Residue swaps in a minibinder against a cyanobacterial potassium channel family protein

The target is a potassium channel family protein from Cyanophyceae, and the sequence shown may be one domain of it.

Target sequence: MYVLIGGGGLVGLSLSQKLLELGHTVAVIDIDPNACRYAREKIGAMAFEGSAVSTEVLLEAGIRKANSLVAALRSDALNLAMVTLAKHYGVPHIISRMRHPDFAEPLRLAGVTIAKFSASLLSAATKELALRIPASNNTS

Starting binder, 78 residues: SADEAAIRRLAAEALSEEEQARIERRLADPKLRRAVLKQFRKFSRIFRELGPEGRREGMQREVRLFATPGGFRELLEQ

The structures and the outcomes described here are all computed: each verdict reflects a predicted interface, not a measured affinity.

The first variant carries one swap, L65->M on helix 4 of the binder, and it is predicted to improve binding. L65 lies against A77 and F103 of the target. M65 keeps F103, gives up A77 and reaches P106. Elsewhere, the binder's E74 gains a hydrogen bond to the backbone of A77 and E77 forms a salt bridge with R99, while Q78 loses its hydrogen bond to S75. Methionine is longer and more flexible than leucine, which probably helps it follow this nonpolar surface. M65 enters the template.

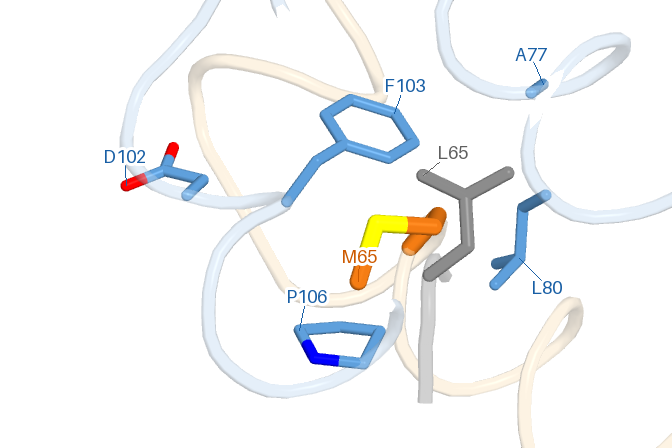
Close-up of L65->M, with the old side chain in gray, the new one in orange and target residues A77, L80, D102, F103 and P106 in blue. Only one of the repeated predictions is pictured each time, with dashes for its possible hydrogen bonds; some don't hold up in repeat predictions, and the text doesn't count them.

The next variant combines F43->Y on helix 3 with E74->M on helix 5, and its modelled interface deteriorates sharply. F43 rests on A77 and A81, and Y43 keeps only A77. E74 hydrogen-bonds to S75 and to the backbone of D76 and A77, although its negative charge sits close to that of D76. M74 has none of these hydrogen bonds and lies against D76, H100 and F103 instead. The binder also loses the hydrogen bond from E62 to the backbone of A81 and the salt bridge from E77 to R99. A likely reason is that methionine cannot replace the hydrogen bonds of a carboxylate, but the two swaps are not separated here. The template stays as it was.

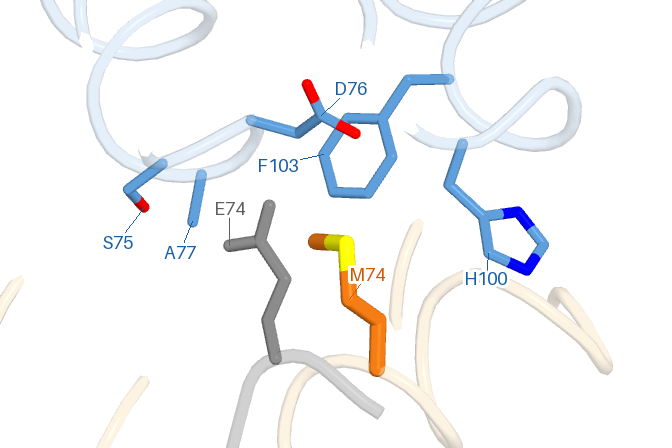
Close-up of E74->M, with target residues S75, D76, A77, H100 and F103.

K42->L and F47->L, both on helix 3, are tried together and computed to be highly unfavorable. In the template, K42 only grazes L78, whereas F47 lies against A81 and T84. With both leucines in place, the model no longer settles on a reliable placement for either residue, so there are no new contacts to interpret. Leucine is smaller than phenylalanine and lacks its flat ring, so the loss at 47 may matter more, though the pair cannot prove it. Neither swap is kept.

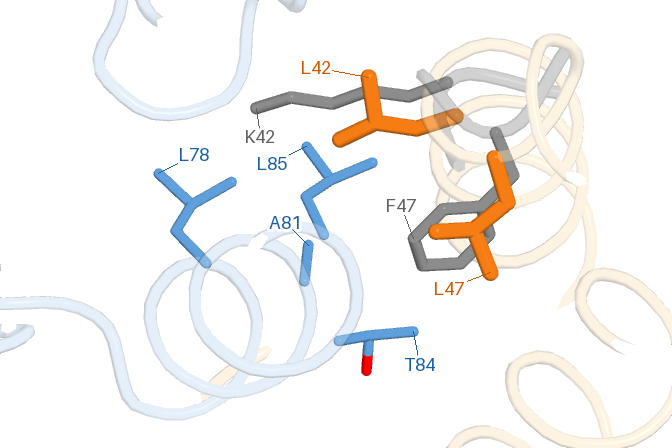
Close-up of F47->L and K42->L, with target residues L78, A81, T84 and L85.

With K42->R on helix 3 and R61->L on helix 4, the variant is expected to help binding. R42 touches L78 as lightly as K42 did. Position 61 lies against L80, L109 and A110 both before and after the swap. Elsewhere, R64 of the binder gains a salt bridge with E105, and E77 loses the one with R99. Leucine probably suits the nonpolar surroundings of position 61 better than a charged arginine, but the gain belongs to the pair. Both swaps join the template.

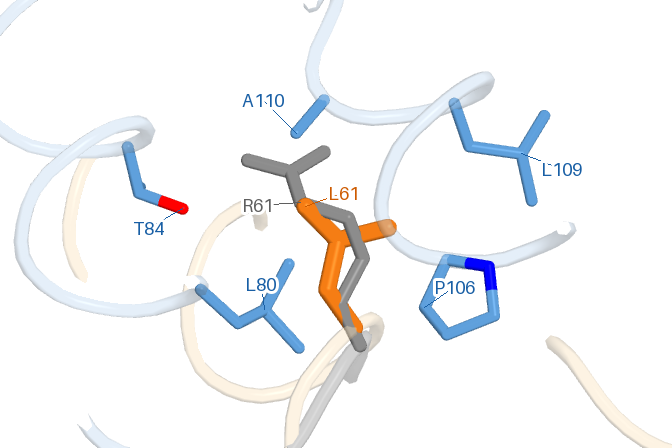
Close-up of R61->L, with target residues L80, T84, P106, L109 and A110.

On helix 5, E74->D is computed to be favorable. D74 keeps the hydrogen bonds to S75 and to the backbone of D76 and A77, still lies against S75, D76 and F103, and adds H100. Its charge remains uncomfortably near D76. Around it, M65 picks up D102 and P106 but drops A77, and E77 regains its salt bridge with R99, while R64 loses both its salt bridge with E105 and its contact with P106. Aspartate has the same charge as glutamate on a shorter side chain, which may fit this spot more closely. D74 is carried forward.

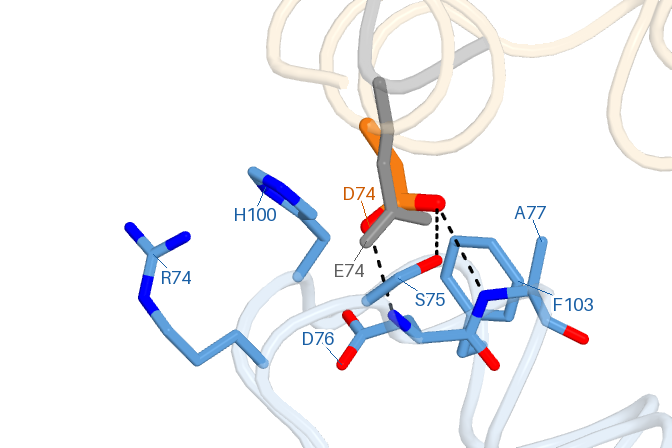
Close-up of E74->D, with target residues R74, S75, D76, A77, H100 and F103.

The variant with L50->M, in a loop, and E62->K, on helix 4, is predicted to impair binding severely. M50 holds the same two target residues as L50, namely L85 and H88. E62 lies against L80 and hydrogen-bonds to the backbone of A81, but K62 makes no lasting contact with the target. I46 gains A81, while L61 loses L80, M65 loses D102 and E77 loses a hydrogen bond to H100. Reversing the charge at 62 is the likelier source of the damage, since position 50 keeps its contacts. The template is unchanged.

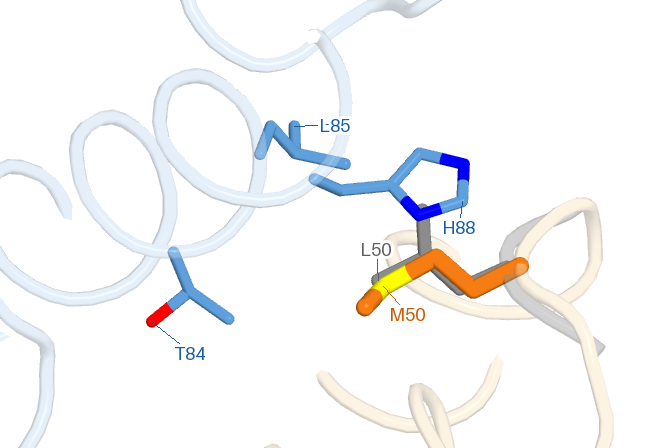
Close-up of L50->M, with target residues T84, L85 and H88.

R42->M on helix 3 and M65->I on helix 4 together make the modelled interface worse. Position 42 rests on L78 with either side chain. At 65, isoleucine keeps F103 and gains A77 and L80, but leaves D102 and P106. D74 also loses its hydrogen bonds to S75 and to the backbone of D76, and although R64 regains its salt bridge with E105, the binder's E19 now brings a like charge near that same residue. Isoleucine is stiffer and more branched than methionine, which may explain the different set of neighbors. Neither swap is adopted.

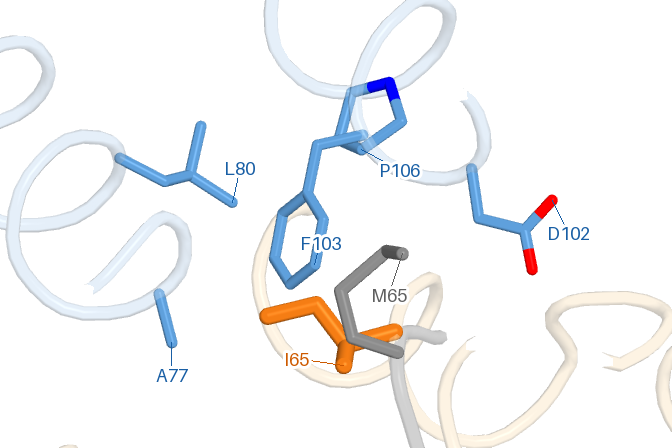
Close-up of M65->I, with target residues A77, L80, D102, F103 and P106.

E49->D, in the loop after helix 3, is expected to hurt binding. Glutamate and aspartate both hydrogen-bond to T55, so the site itself gives no reason for the decline. The differences lie further away: M65 loses D102 and P106 and L61 loses L80, while I46 gains A81 and R64 gains both a salt bridge with E105 and a contact with P106. E49 stays in the template.

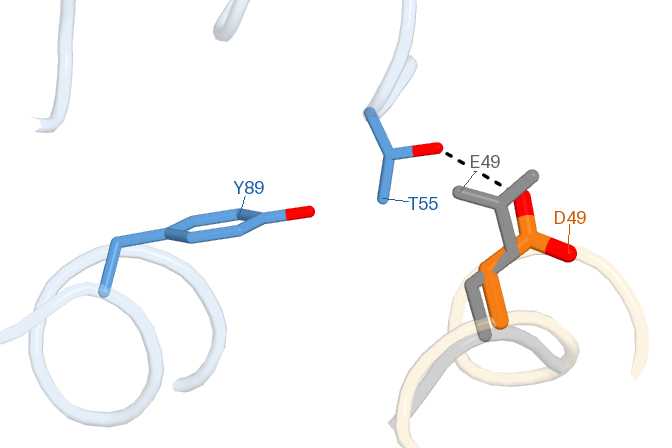
Close-up of E49->D, with target residues T55 and Y89.

T68->S, in the loop before helix 5, weakens the modelled interface greatly. T68 hydrogen-bonds to D102 and also lies against it, and S68 keeps only the hydrogen bond. At the same time L61 loses L80, M65 loses D102 and R73 loses H100. Serine lacks threonine's methyl group, which could account for the lost contact at D102, though hardly for so large a drop. T68 is retained.

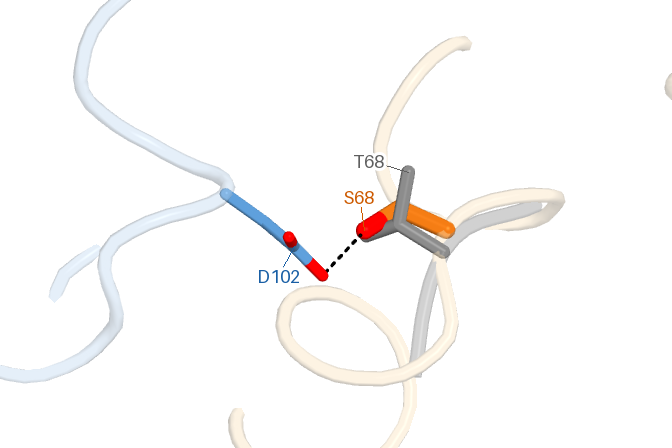
Close-up of T68->S, with target residue D102.

E49->D returns, now joined by F72->M on helix 5, and the pair is predicted to improve binding. D49 hydrogen-bonds to T55, just as E49 does, and neither F72 nor M72 makes a lasting contact with the target. The contacts therefore do not explain the gain. Aspartate alone at 49 was unfavorable in this same template, so the benefit depends on M72 or on the two together, and M72 has not been tried by itself. Both swaps are carried forward.

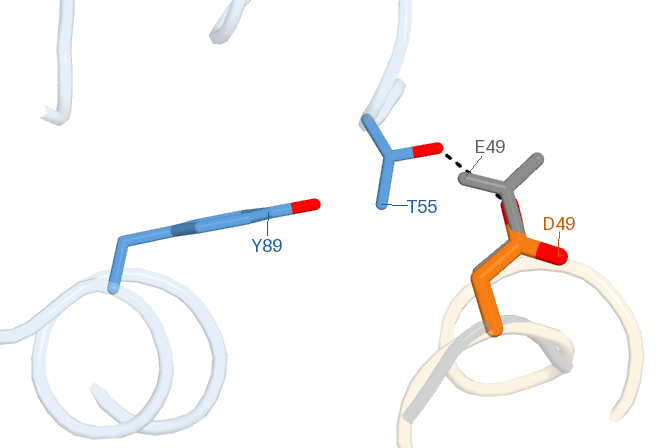
Close-up of E49->D, with target residues T55 and Y89.

F43->Y on helix 3 and L50->I in the following loop, taken together, are computed to be neutral. Y43 keeps A77 and loses A81, the same change seen when it was paired with M74. I50 still lies against L85 and H88, and I46 gains A81. Tyrosine remains aromatic and isoleucine remains nonpolar, which probably explains why the change is tolerated. The result also makes Y43 a less likely culprit in the earlier, much poorer pair with M74. The template keeps F43 and L50.

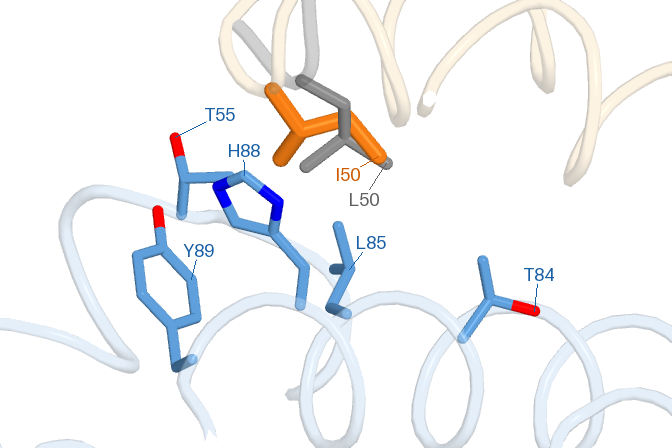
Close-up of L50->I, with target residues T55, T84, L85, H88 and Y89.

L61->M on helix 4 leaves the predicted interface about as good as before. L61 lies against L80, P106, L109 and A110, while M61 holds only L80 and P106. Both side chains are nonpolar and similar in size, which may be enough to offset the two lost neighbors. L61 stays.

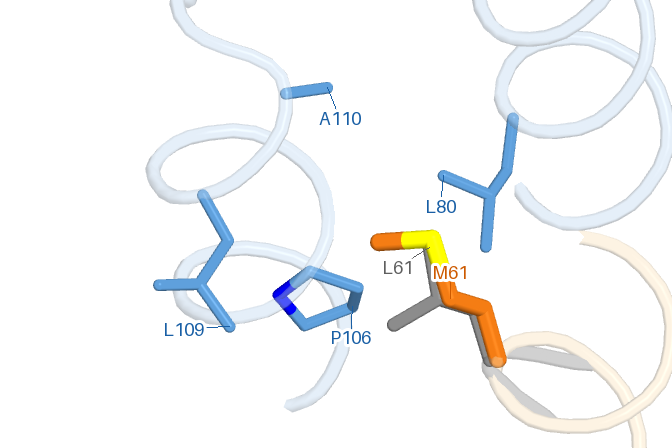
Close-up of L61->M, with target residues L80, P106, L109 and A110.

T68->S is tried again, this time with D49 and M72 in the template, and it is expected to make no real difference. S68 still lies against D102 and gains a hydrogen bond to it. In the earlier template, the same swap lost its contact with D102 and was far worse. Serine and threonine share a hydroxyl group, so either can plausibly serve here, but the cost of the swap evidently depends on the rest of the binder. T68 remains.

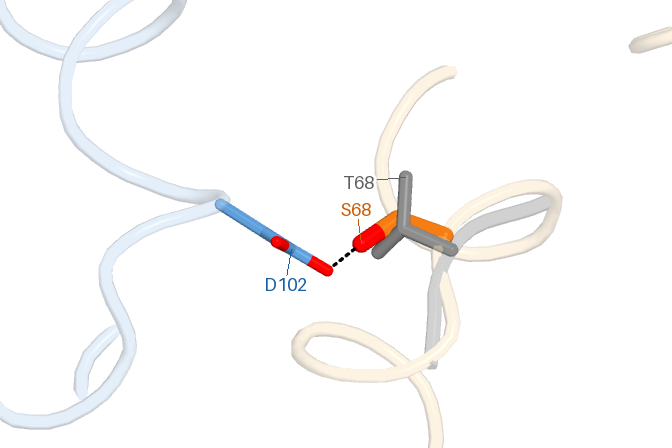
Close-up of T68->S, with target residue D102.

R55->L and M65->V, both on helix 4, make a variant that is predicted to impair binding. Position 55 makes no lasting contact with the target before or after. V65 keeps F103 but loses D102 and P106. Elsewhere, L61 loses L80, I46 gains A81 and R64 gains L109. Valine is shorter than methionine and reaches less of the target, which may contribute, but R55->L could also be harmful in a way the contacts do not show. The template is unchanged.

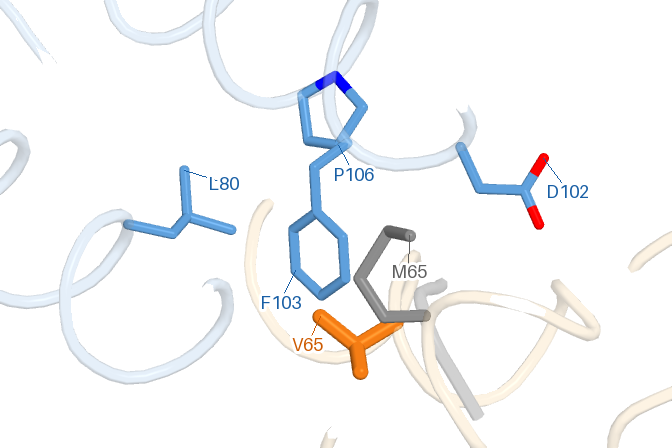
Close-up of M65->V, with target residues L80, D102, F103 and P106.

M65->V is next paired with E19->R on helix 2, and the modelled interface neither gains nor loses. V65 again holds only F103. E19 makes no lasting contact, whereas R19 forms a salt bridge with E105, and R64 gains a salt bridge with the same residue as well as a contact with L109. These opposite charges may make up for what valine gives up. Neither swap is kept.

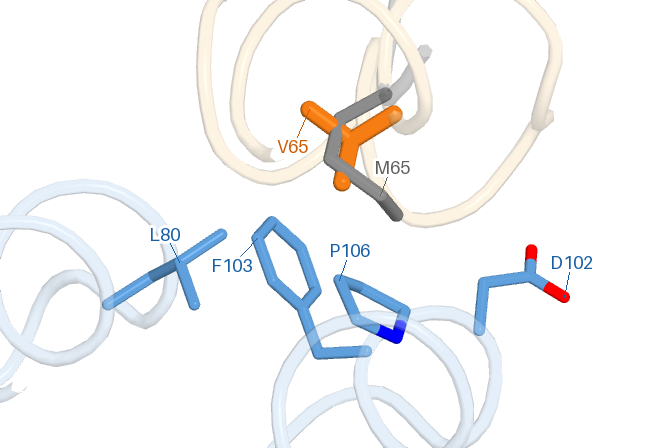
Close-up of M65->V, with target residues L80, D102, F103 and P106.

F47->H on helix 3 and L61->V on helix 4 are together computed to be strongly unfavorable. F47 lies against A81, T84 and L85, and H47 keeps only T84. V61 retains L80 and P106 but loses L109 and A110. M65 also loses D102, while I46 gains A81 and R64 gains P106. Histidine is smaller and more polar than phenylalanine, a poor match for A81 and L85. M61 lost the same two neighbors as V61 without a penalty, which points towards position 47, though V61 was not tested alone. F47 and L61 stay.

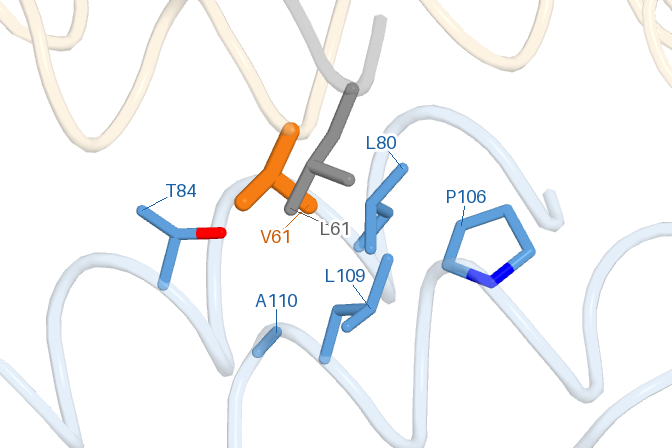
Close-up of L61->V, with target residues L80, T84, P106, L109 and A110.

On its own, E19->R on helix 2 leaves predicted binding essentially level. R19 only brushes E105 here and does not form the salt bridge seen alongside V65. R64 gains P106. Arginine does carry the right charge for E105, but so slight a contact probably adds little. E19 is retained.

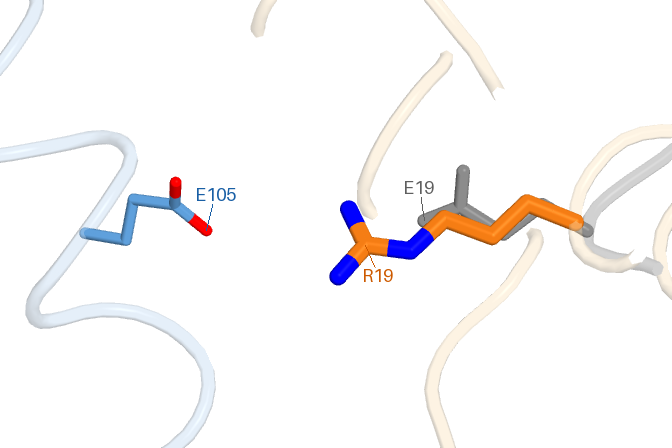
Close-up of E19->R, with target residue E105.

I46->Y on helix 3 and G71->R on helix 5 are combined, and the variant is expected to hurt binding badly. I46 lies against V53 and L85. Y46 keeps V53, loses L85 and turns to L78 and A81. G71 only skims D102 and F103, while R71 forms a hydrogen bond to H100. Meanwhile R42 loses L78, L61 loses L80 and E62 loses its hydrogen bond to the backbone of A81. Tyrosine is much bulkier than isoleucine and may crowd its neighbors, but arginine at 71 is also a large addition, and the two effects cannot be separated. The template keeps both original residues.

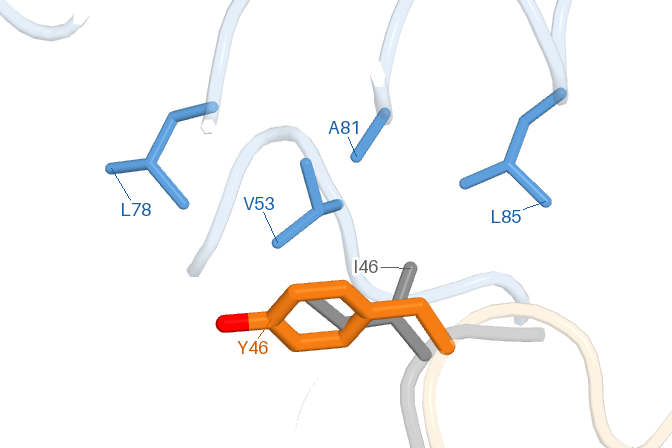
Close-up of I46->Y, with target residues V53, L78, A81 and L85.

R42->N on helix 3 and R73->L on helix 5 together are predicted to leave binding nearly unchanged. N42 touches L78 more lightly than R42, L73 touches H100 more lightly than R73, and Q78 no longer rests on S75. These contacts lie on separate parts of the binder and are probably minor contributors. The template stands.

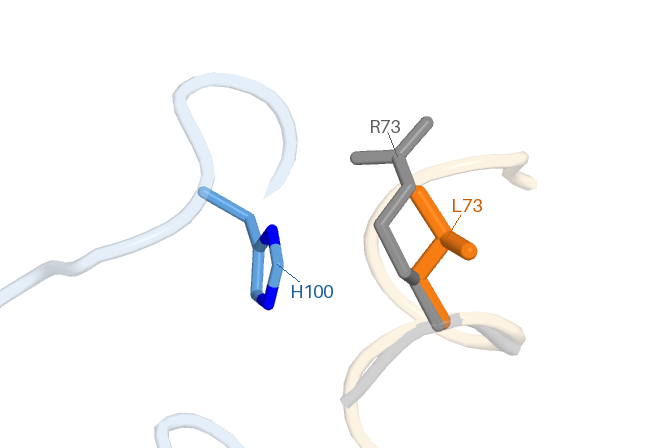
Close-up of R73->L, with target residue H100.

The best design overall is therefore the template that followed the paired swaps at 49 and 72. It differs from the start by K42->R, E49->D, R61->L, L65->M, F72->M and E74->D, and its modelled interface is far better than the starting one.

Final binder: SADEAAIRRLAAEALSEEEQARIERRLADPKLRRAVLKQFRRFSRIFRDLGPEGRREGMQLEVRMFATPGGMRDLLEQ

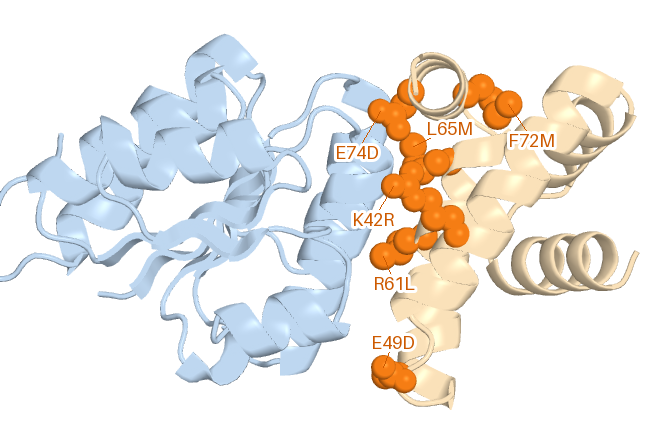
The whole final complex, with the target in pale blue, the binder in pale orange and the side chains that differ from the start as orange spheres.

For this target, the predictions favor a binder that sets a nonpolar face against the helix residues A77, L78, L80, A81, T84 and L85 and surrounds it with a few well-placed acids. Position 47 appears to need phenylalanine: leucine and histidine both appear in strongly unfavorable variants, though each came with a second swap. Position 43 wants an aromatic side chain, and tyrosine is tolerated in one pair. Isoleucine suits position 46, where the bulkier tyrosine is suspect but was never isolated. Position 50 accepts leucine or isoleucine against L85 and H88.

On helix 4, position 61 favors leucine or methionine next to L80 and P106. Methionine is the best choice found at 65, where it is better than leucine in a direct comparison. Valine there is neutral in one pair and unfavorable in another, and isoleucine appears only in an unfavorable pair. Position 62 should probably stay glutamate, which can hydrogen-bond to the backbone of A81, since lysine loses that contact in a strongly unfavorable pair.

The acid at 74 matters for S75 and the backbone of D76 and A77. Aspartate is better than glutamate when tested alone, even with D76 close by, and methionine is a risky replacement. At 68, a small hydroxyl side chain can meet D102, with threonine the safer choice. Aspartate at 49 is favored only together with methionine at 72, for reasons the contacts leave open. Changes at 19, 42 and 73 seem to matter less, as arginine at 19 is neutral alone and the joint swap at 42 and 73 is neutral too. The final model also pairs E77 with R99 and places the backbone of G70 on D102, but neither position was varied. What to avoid, on this evidence, is a small or polar replacement for F47, a positive charge at 62 and the loss of the acid at 74.